The target is a PadR family transcriptional regulator from Eubacteriales.

Target sequence: MIELIILGFLSYNYPLTLYDIKMAMKKSTEYFASTSQGALHPALVKLNQNGYVKIKEEIKNNRTKKLYSITDAGRERFSELMRQDMGSDKYKSTQLLKMFFFNELSKEEQVHSINTHIMHFQDMEQNLTNIRKEGKVRLDEMGASFKNYKPAKYENDALEFGLAYANFVISWFSDYLKRIEEET

Starting binder sequence: MTREELIAFANEHFPEFSEEQKEELVDDVLFFLKQIGAKRLTKKELYLAFKFAAEGVLGNEAAKIFLTLFLAFYIQKLKREAGLNDDYLEN

Structure prediction before any mutation:
Amino acid sequence: MIELIILGFLSYNYPLTLYDIKMAMKKSTEYFASTSQGALHPALVKLNQNGYVKIKEEIKNNRTKKLYSITDAGRERFSELMRQDMGSDKYKSTQLLKMFFFNELSKEEQVHSINTHIMHFQDMEQNLTNIRKEGKVRLDEMGASFKNYKPAKYENDALEFGLAYANFVISWFSDYLKRIEEET
Amino acid sequence: MTREELIAFANEHFPEFSEEQKEELVDDVLFFLKQIGAKRLTKKELYLAFKFAAEGVLGNEAAKIFLTLFLAFYIQKLKREAGLNDDYLEN
């Protein structure tokens, strides 16, 4: 997972620092992939050792910066990973695990747990909505469209799924909350 | 492109930024040109490069990175389609 994400951002043929990759993940793939930013540096070391990523030191703003770039081997590895059957997505939810054992909680504690879960997905929905708006504005400013710049189209397609998912979670748990509140 | 040309462009099109901020924008654009191997950009490309660098000055670091990647990839794609490899891939 982290290997695919790193090579994906570097596939734009533009060098990035560790910080750049962290920021890119924070505003995109962290909404879709279960991966830790703490795994980023060890993964970059491994990718460099395997010849998939190269490192170059450059001076920017009078500071030495370590820049990561994809190699030809790395691009081939990225294409290979994109063709792999990664298996089915496991539906993983800590909230569902907690619901399995909700008998341990009072009704008031159950309601709080559900409301907290809804709040997290409302935050996700808001963040993704902002990203979609910003992307649309920037695409228009460049005179580009989903037709003539396909990377933006596919990024937006994933984003639209993320929004639909967040909305589904919010809706389902809002209805569930009503059922819990109606119980005697 | 020279630093003097870029400063002049920043003064004309981005007058709302301080002199220190304009120096930062120019540093970012020079770095961008170096990394994509381009000596010059079109007026529109240059405007976008400055605009995207400005996201960083305004604290929107992730936006800056995504927009920079988008612009770099788009410029490189256009060069290949137009057959202008020397203008975009040489320093």

All structures and effects on binding described here are computed predictions, plausible but not measured.

## Step 1: F31I

F31I is predicted to weaken the interaction with the target. In the starting design, which is the initial template, Phe31 on binder helix 2 rests against target Lys60 and Leu67. The shorter, branched isoleucine may fail to span that surface, although the variant cannot be placed reliably enough to tell. Phe31 stays.

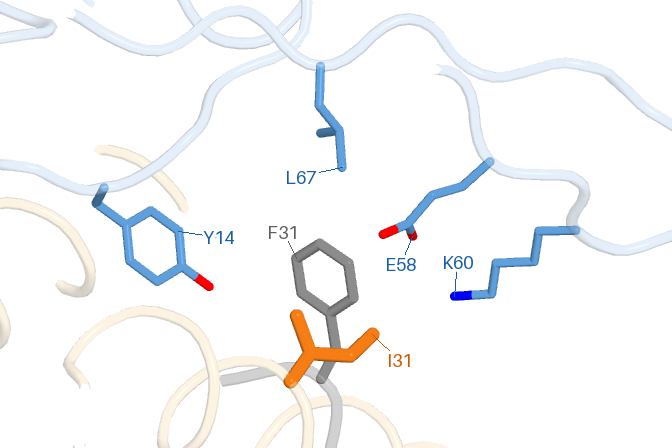
F31I beside target Tyr14, Glu58, Lys60 and Leu67, with the old side chain in gray, the new one in orange and target residues in blue. Each close-up shows one of several predicted models, with close polar atoms joined by dashes; only those that persist from model to model count as bonds in the text.

## Step 2: T68W

T68W has essentially no effect on predicted binding. Thr68 on binder helix 4 lies against target Tyr14, whereas the much larger tryptophan only grazes it. Binder Leu69 also loses contact with target Tyr14, and binder Phe70 with target Leu139. The extra bulk adds no packing, and Thr68 stays.

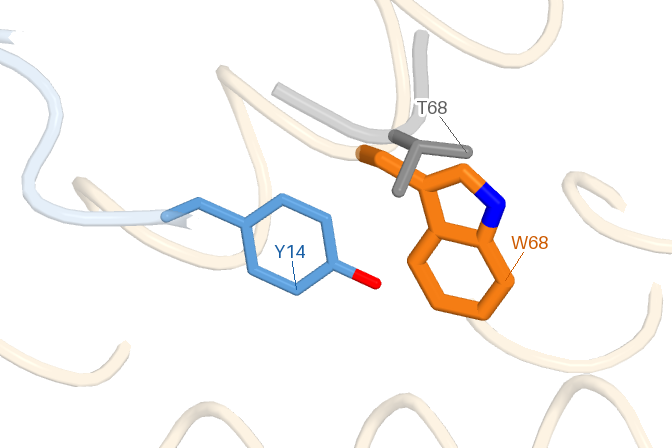
T68W beside target Tyr14.

## Step 3: L48H

Versus the template, the L48H variant is predicted to be a far weaker binder. Leu48 on binder helix 3 packs against target Met142, and histidine leaves the complex without a dependable pose. A rigid, polar ring is probably a poor partner for the methionine here. Leu48 is retained.

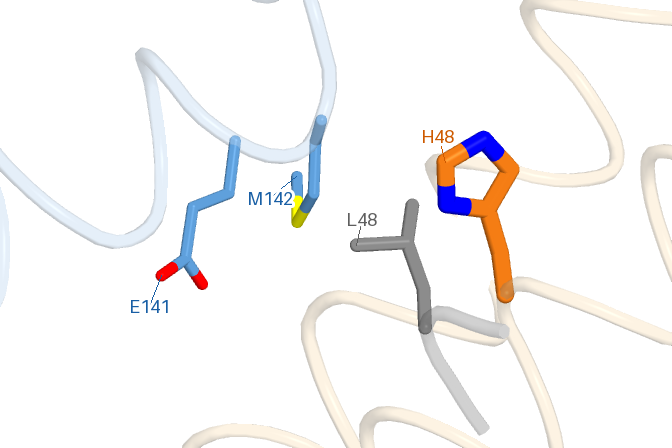
L48H beside target Glu141 and Met142.

## Step 4: F73L

F73L makes the design bind far worse in the prediction. Phe73 on binder helix 4 contacts target Tyr12, Tyr149 and Pro151, while the variant's placement is uncertain. Leucine is also hydrophobic, so the loss suggests that this ring-lined patch needs a flat aromatic partner. The mutation is dropped.

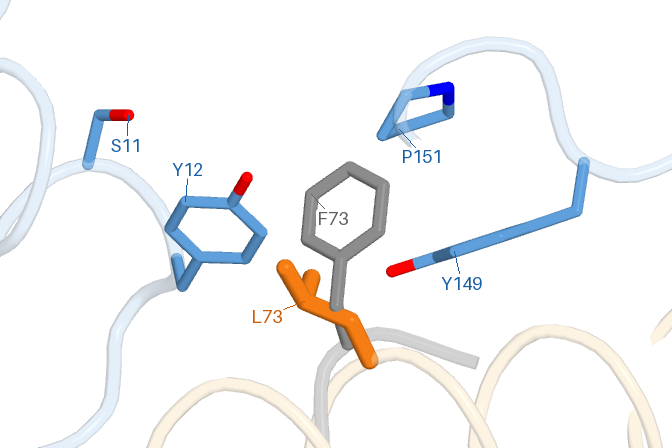
F73L, overlaid on the template's pose, beside target Ser11, Tyr12, Tyr149 and Pro151.

## Step 5: I65K

Carrying I65K, the binder is severely impaired in predicted binding. Ile65 on binder helix 4 sits against target Asp20 and Met23. Lysine could in principle pair with the aspartate, but no reliable complex emerges. Burying a charge in place of compact hydrophobic packing is the likely cost, and Ile65 stays.

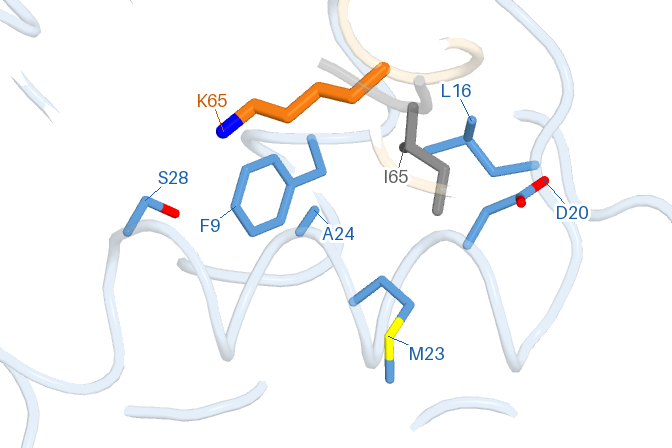
I65K among target residues including Leu16, Asp20, Met23 and Ala24.

## Step 6: L67H

L67H greatly weakens the modelled interaction. Leu67 on binder helix 4 leans on target Arg138, presumably on the nonpolar part of that side chain. A small polar ring may cover it poorly, though the variant gives no trustworthy pose to inspect. The template is unchanged.

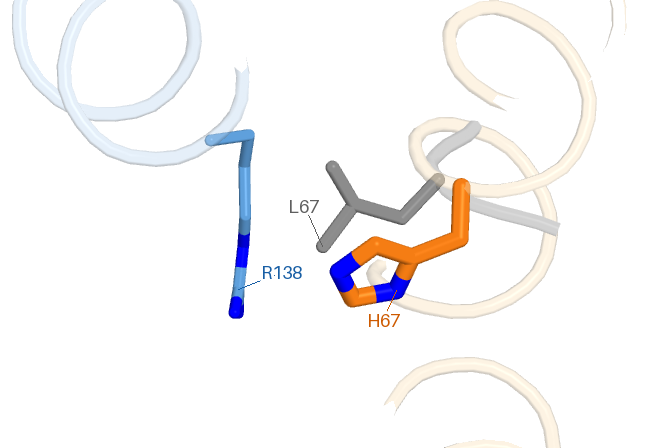
L67H beside target Arg138.

## Step 7: F73H

F73H improves predicted binding. Binder His73 keeps the packing against target Tyr12 and Tyr149, gives up Pro151 and adds a hydrogen bond to Tyr149. Nearby, binder Phe70 trades target Leu139 and Met142 for Tyr12 and Glu155. Unlike leucine, histidine preserves a flat ring and offers a polar partner to the tyrosine, which plausibly explains their opposite outcomes. This variant becomes the template.

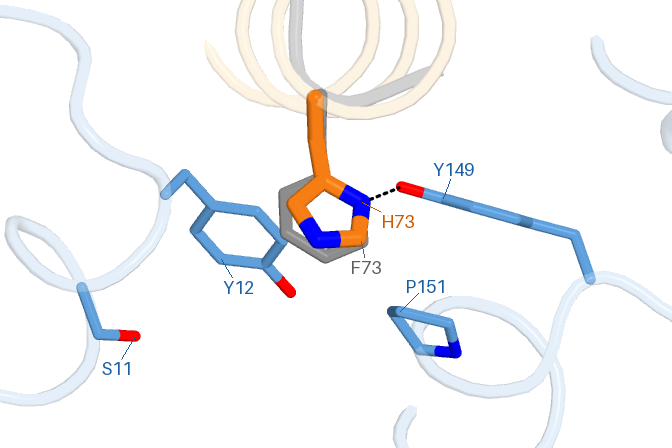
F73H beside target Ser11, Tyr12, Tyr149 and Pro151.

## Step 8: L67W

Against the new template, the L67W variant is expected to be the stronger binder. Where leucine touches only target Arg138, binder Trp67 also reaches Gly135 and Met142 and forms a hydrogen bond to Glu134. Binder Phe70 gains contact with target Pro151. The indole combines a hydrogen-bond donor with a broad nonpolar face, and histidine at this position probably lacks that reach and surface. L67W is carried forward.

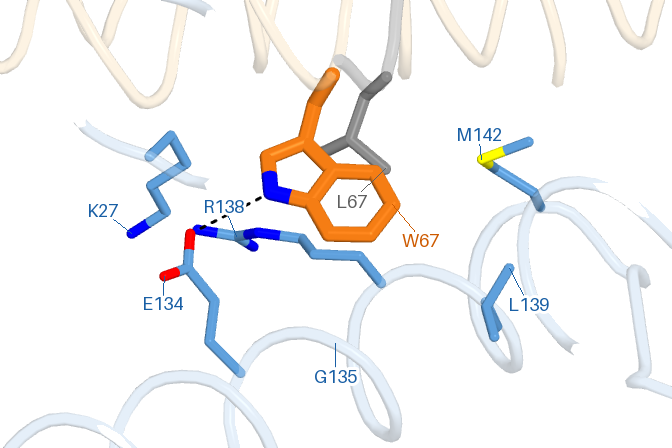
L67W among target residues including Glu134, Gly135, Arg138 and Met142.

## Step 9: L69P

L69P makes the design bind worse in the model. Leu69 on binder helix 4 contacts target Tyr12 and Tyr14, and proline keeps only Tyr14. Binder Ile36 also loses target Tyr14, and binder Leu48 loses target Met142, while new packing elsewhere does not compensate. Proline lacks a backbone NH and may distort the helix, which would account for these distant changes. Leu69 stays.

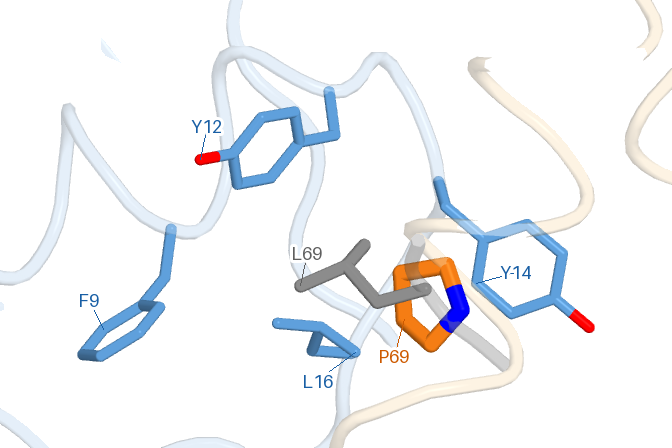
L69P beside target Phe9, Tyr12, Tyr14 and Leu16.

## Step 10: F70H

Carrying F70H, the binder is improved in predicted binding. Phe70 on binder helix 4 packs against target Tyr12, Tyr149, Pro151, Ala152 and Glu155. Histidine keeps the packing on both tyrosines and forms hydrogen bonds to Tyr149 and Glu155, along with a backbone hydrogen bond to Tyr149.

Binder Phe66 loses target Glu155, and binder Trp67 loses target Met142. Satisfying the polar groups of this patch therefore seems to be worth more than covering them with a nonpolar ring. F70H joins the template.

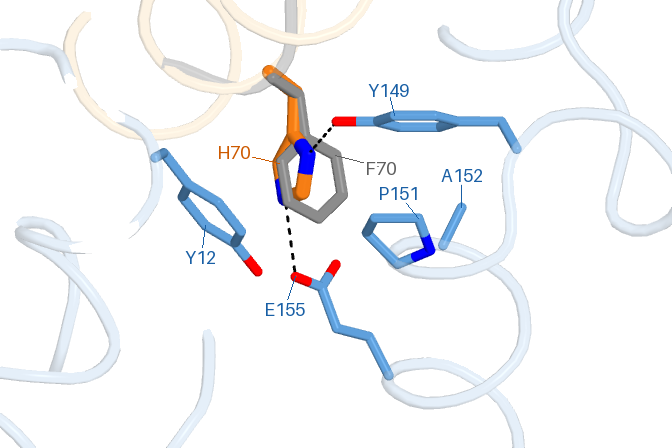
F70H beside target Tyr12, Tyr149, Pro151, Ala152 and Glu155.

## Step 11: L69I

L69I leaves the predicted interaction about the same. Binder Ile69 keeps target Tyr12 and exchanges Tyr14 for Leu16, while binder Glu61 comes near the like charge of target Asp20. Unlike proline, isoleucine preserves both the hydrophobic bulk and the backbone NH, which may be why it is tolerated. The template keeps Leu69.

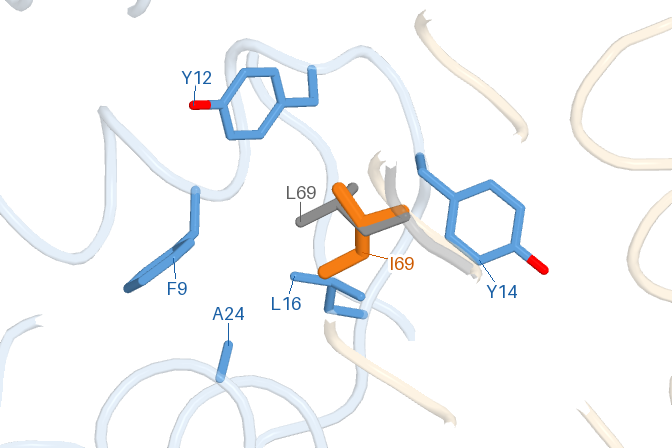
L69I among target residues including Tyr12, Tyr14 and Leu16.

## Step 12: F66W

F66W has no clear effect on computed binding. Phe66 on binder helix 4 contacts target Lys27 and Ser28, and tryptophan extends this to Phe9, Ala24 and Glu155. Binder Trp67 and Lys77 also gain packing, but binder Phe52 loses target Met142. The wider footprint brings no net benefit, for reasons the contacts leave unclear, and Phe66 stays.

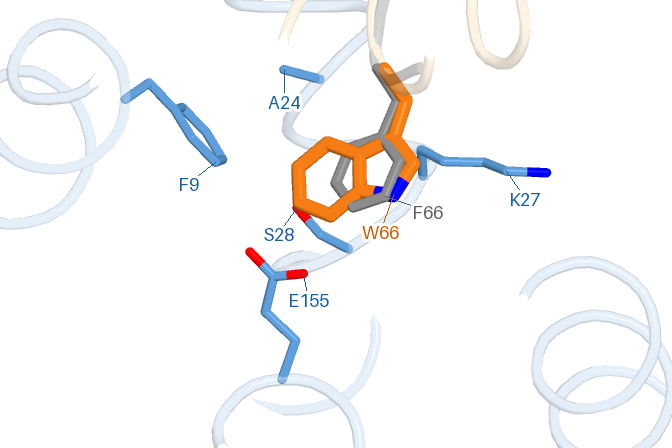
F66W beside target Phe9, Ala24, Lys27, Ser28 and Glu155.

## Step 13: A8E

Versus the template, the A8E variant is predicted to be an equally good binder. Position 8 lies on binder helix 1, where neither alanine nor glutamate makes a lasting contact with the target. The added charge is presumably too remote to matter, and the mutation is not kept.

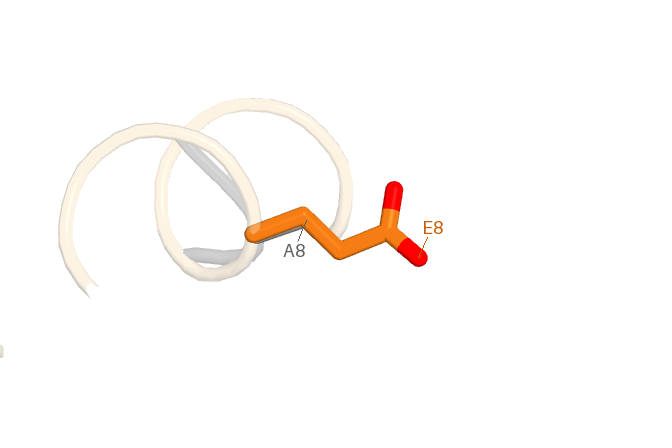
A8E, with no target residue close enough to be drawn.

## Step 14: K77Q

With K77Q, the design is expected to bind no differently. Lys77 on binder helix 4 forms a hydrogen bond to the backbone of target Asn148, and glutamine does the same. A neutral donor appears to serve as well as a charged one. Lys77 is retained.

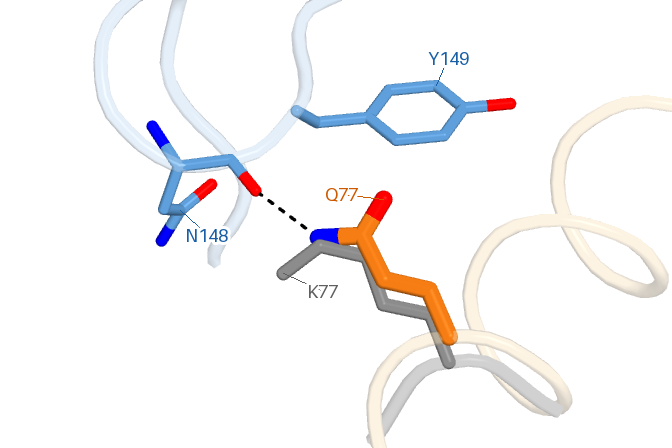
K77Q beside target Asn148 and Tyr149.

## Step 15: F66L

Carrying F66L, the binder is essentially unchanged in predicted binding. Binder Phe66 rests on target Lys27 and Ser28, whereas leucine only brushes Phe9, Ala24 and Lys27. Among other shifts, binder Trp67 loses its hydrogen bond to target Glu134 but regains Met142. Together with F66W, this suggests that the size of the hydrophobic side chain matters little here. Phe66 stays.

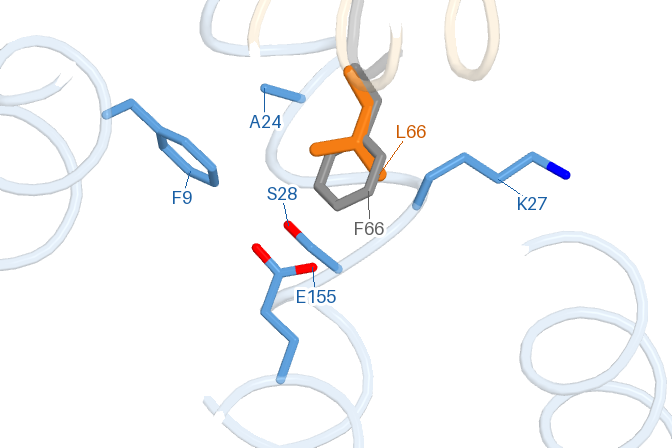
F66L beside target Phe9, Ala24, Lys27, Ser28 and Glu155.

## Step 16: K44H

K44H leaves the modelled interaction much as it is. Lys44 on binder helix 3 forms a hydrogen bond to the backbone of target Glu141, and histidine preserves it. This backbone contact apparently accepts either donor, and the template keeps Lys44.

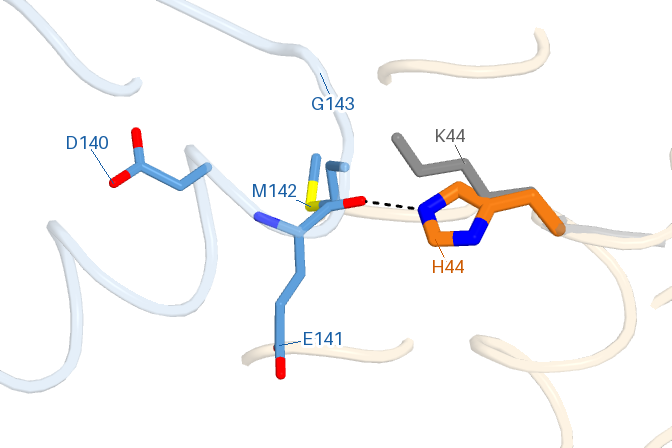
K44H beside target Asp140, Glu141, Met142 and Gly143.

## Step 17: L48R

L48R has no appreciable effect on predicted binding. Like leucine, binder Arg48 packs against target Glu141 and Met142, and it adds hydrogen bonds to the backbone of both. Among other changes, binder Lys44 loses its own bond to target Glu141, which may offset the gain. Arginine's flexible aliphatic stem can probably stand in for leucine as histidine's ring cannot, although L48H is assessed on an earlier template. Leu48 stays.

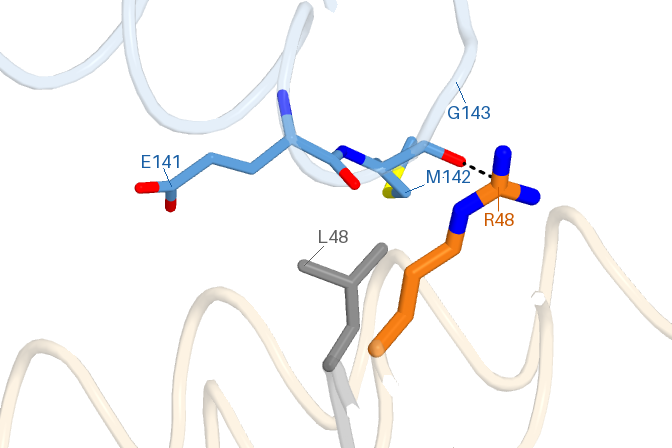
L48R beside target Glu141, Met142 and Gly143.

## Best design and target preferences

The best design carries L67W, F70H and F73H, all on helix 4, and is predicted to bind far better than the starting design.

Final binder sequence: MTREELIAFANEHFPEFSEEQKEELVDDVLFFLKQIGAKRLTKKELYLAFKFAAEGVLGNEAAKIFWTLHLAHYIQKLKREAGLNDDYLEN

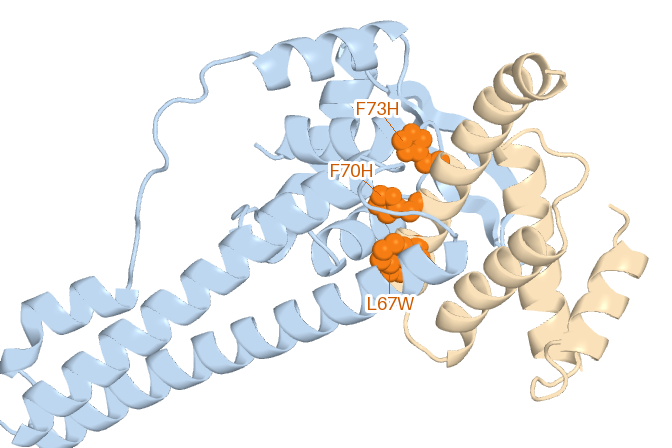
The whole final complex, with the target in pale blue, the binder in pale orange and the side chains changed by L67W, F70H and F73H as orange spheres.

The predictions favor a binder whose helix 4 presents aromatic rings that can also form hydrogen bonds. Histidines at binder positions 70 and 73 suit the patch formed by target Tyr12, Tyr149 and Glu155, and tryptophan at 67 suits target Glu134, Gly135 and Arg138. Around these, they favor nonpolar packing from binder Ile65 on target Met23, binder Phe31 on target Tyr14 and Leu67, leucine or isoleucine at 69 on target Tyr12, and leucine or arginine at 48 on target Met142.

Binder position 66 accepts hydrophobic side chains of varied size, positions 44 and 77 accept the alternative hydrogen-bond donors tried, and extra bulk at 68 brings nothing. The predictions argue against replacing the rings at 31 and 73 with aliphatic side chains, and against histidine at 48 or 67, lysine at 65 and proline at 69.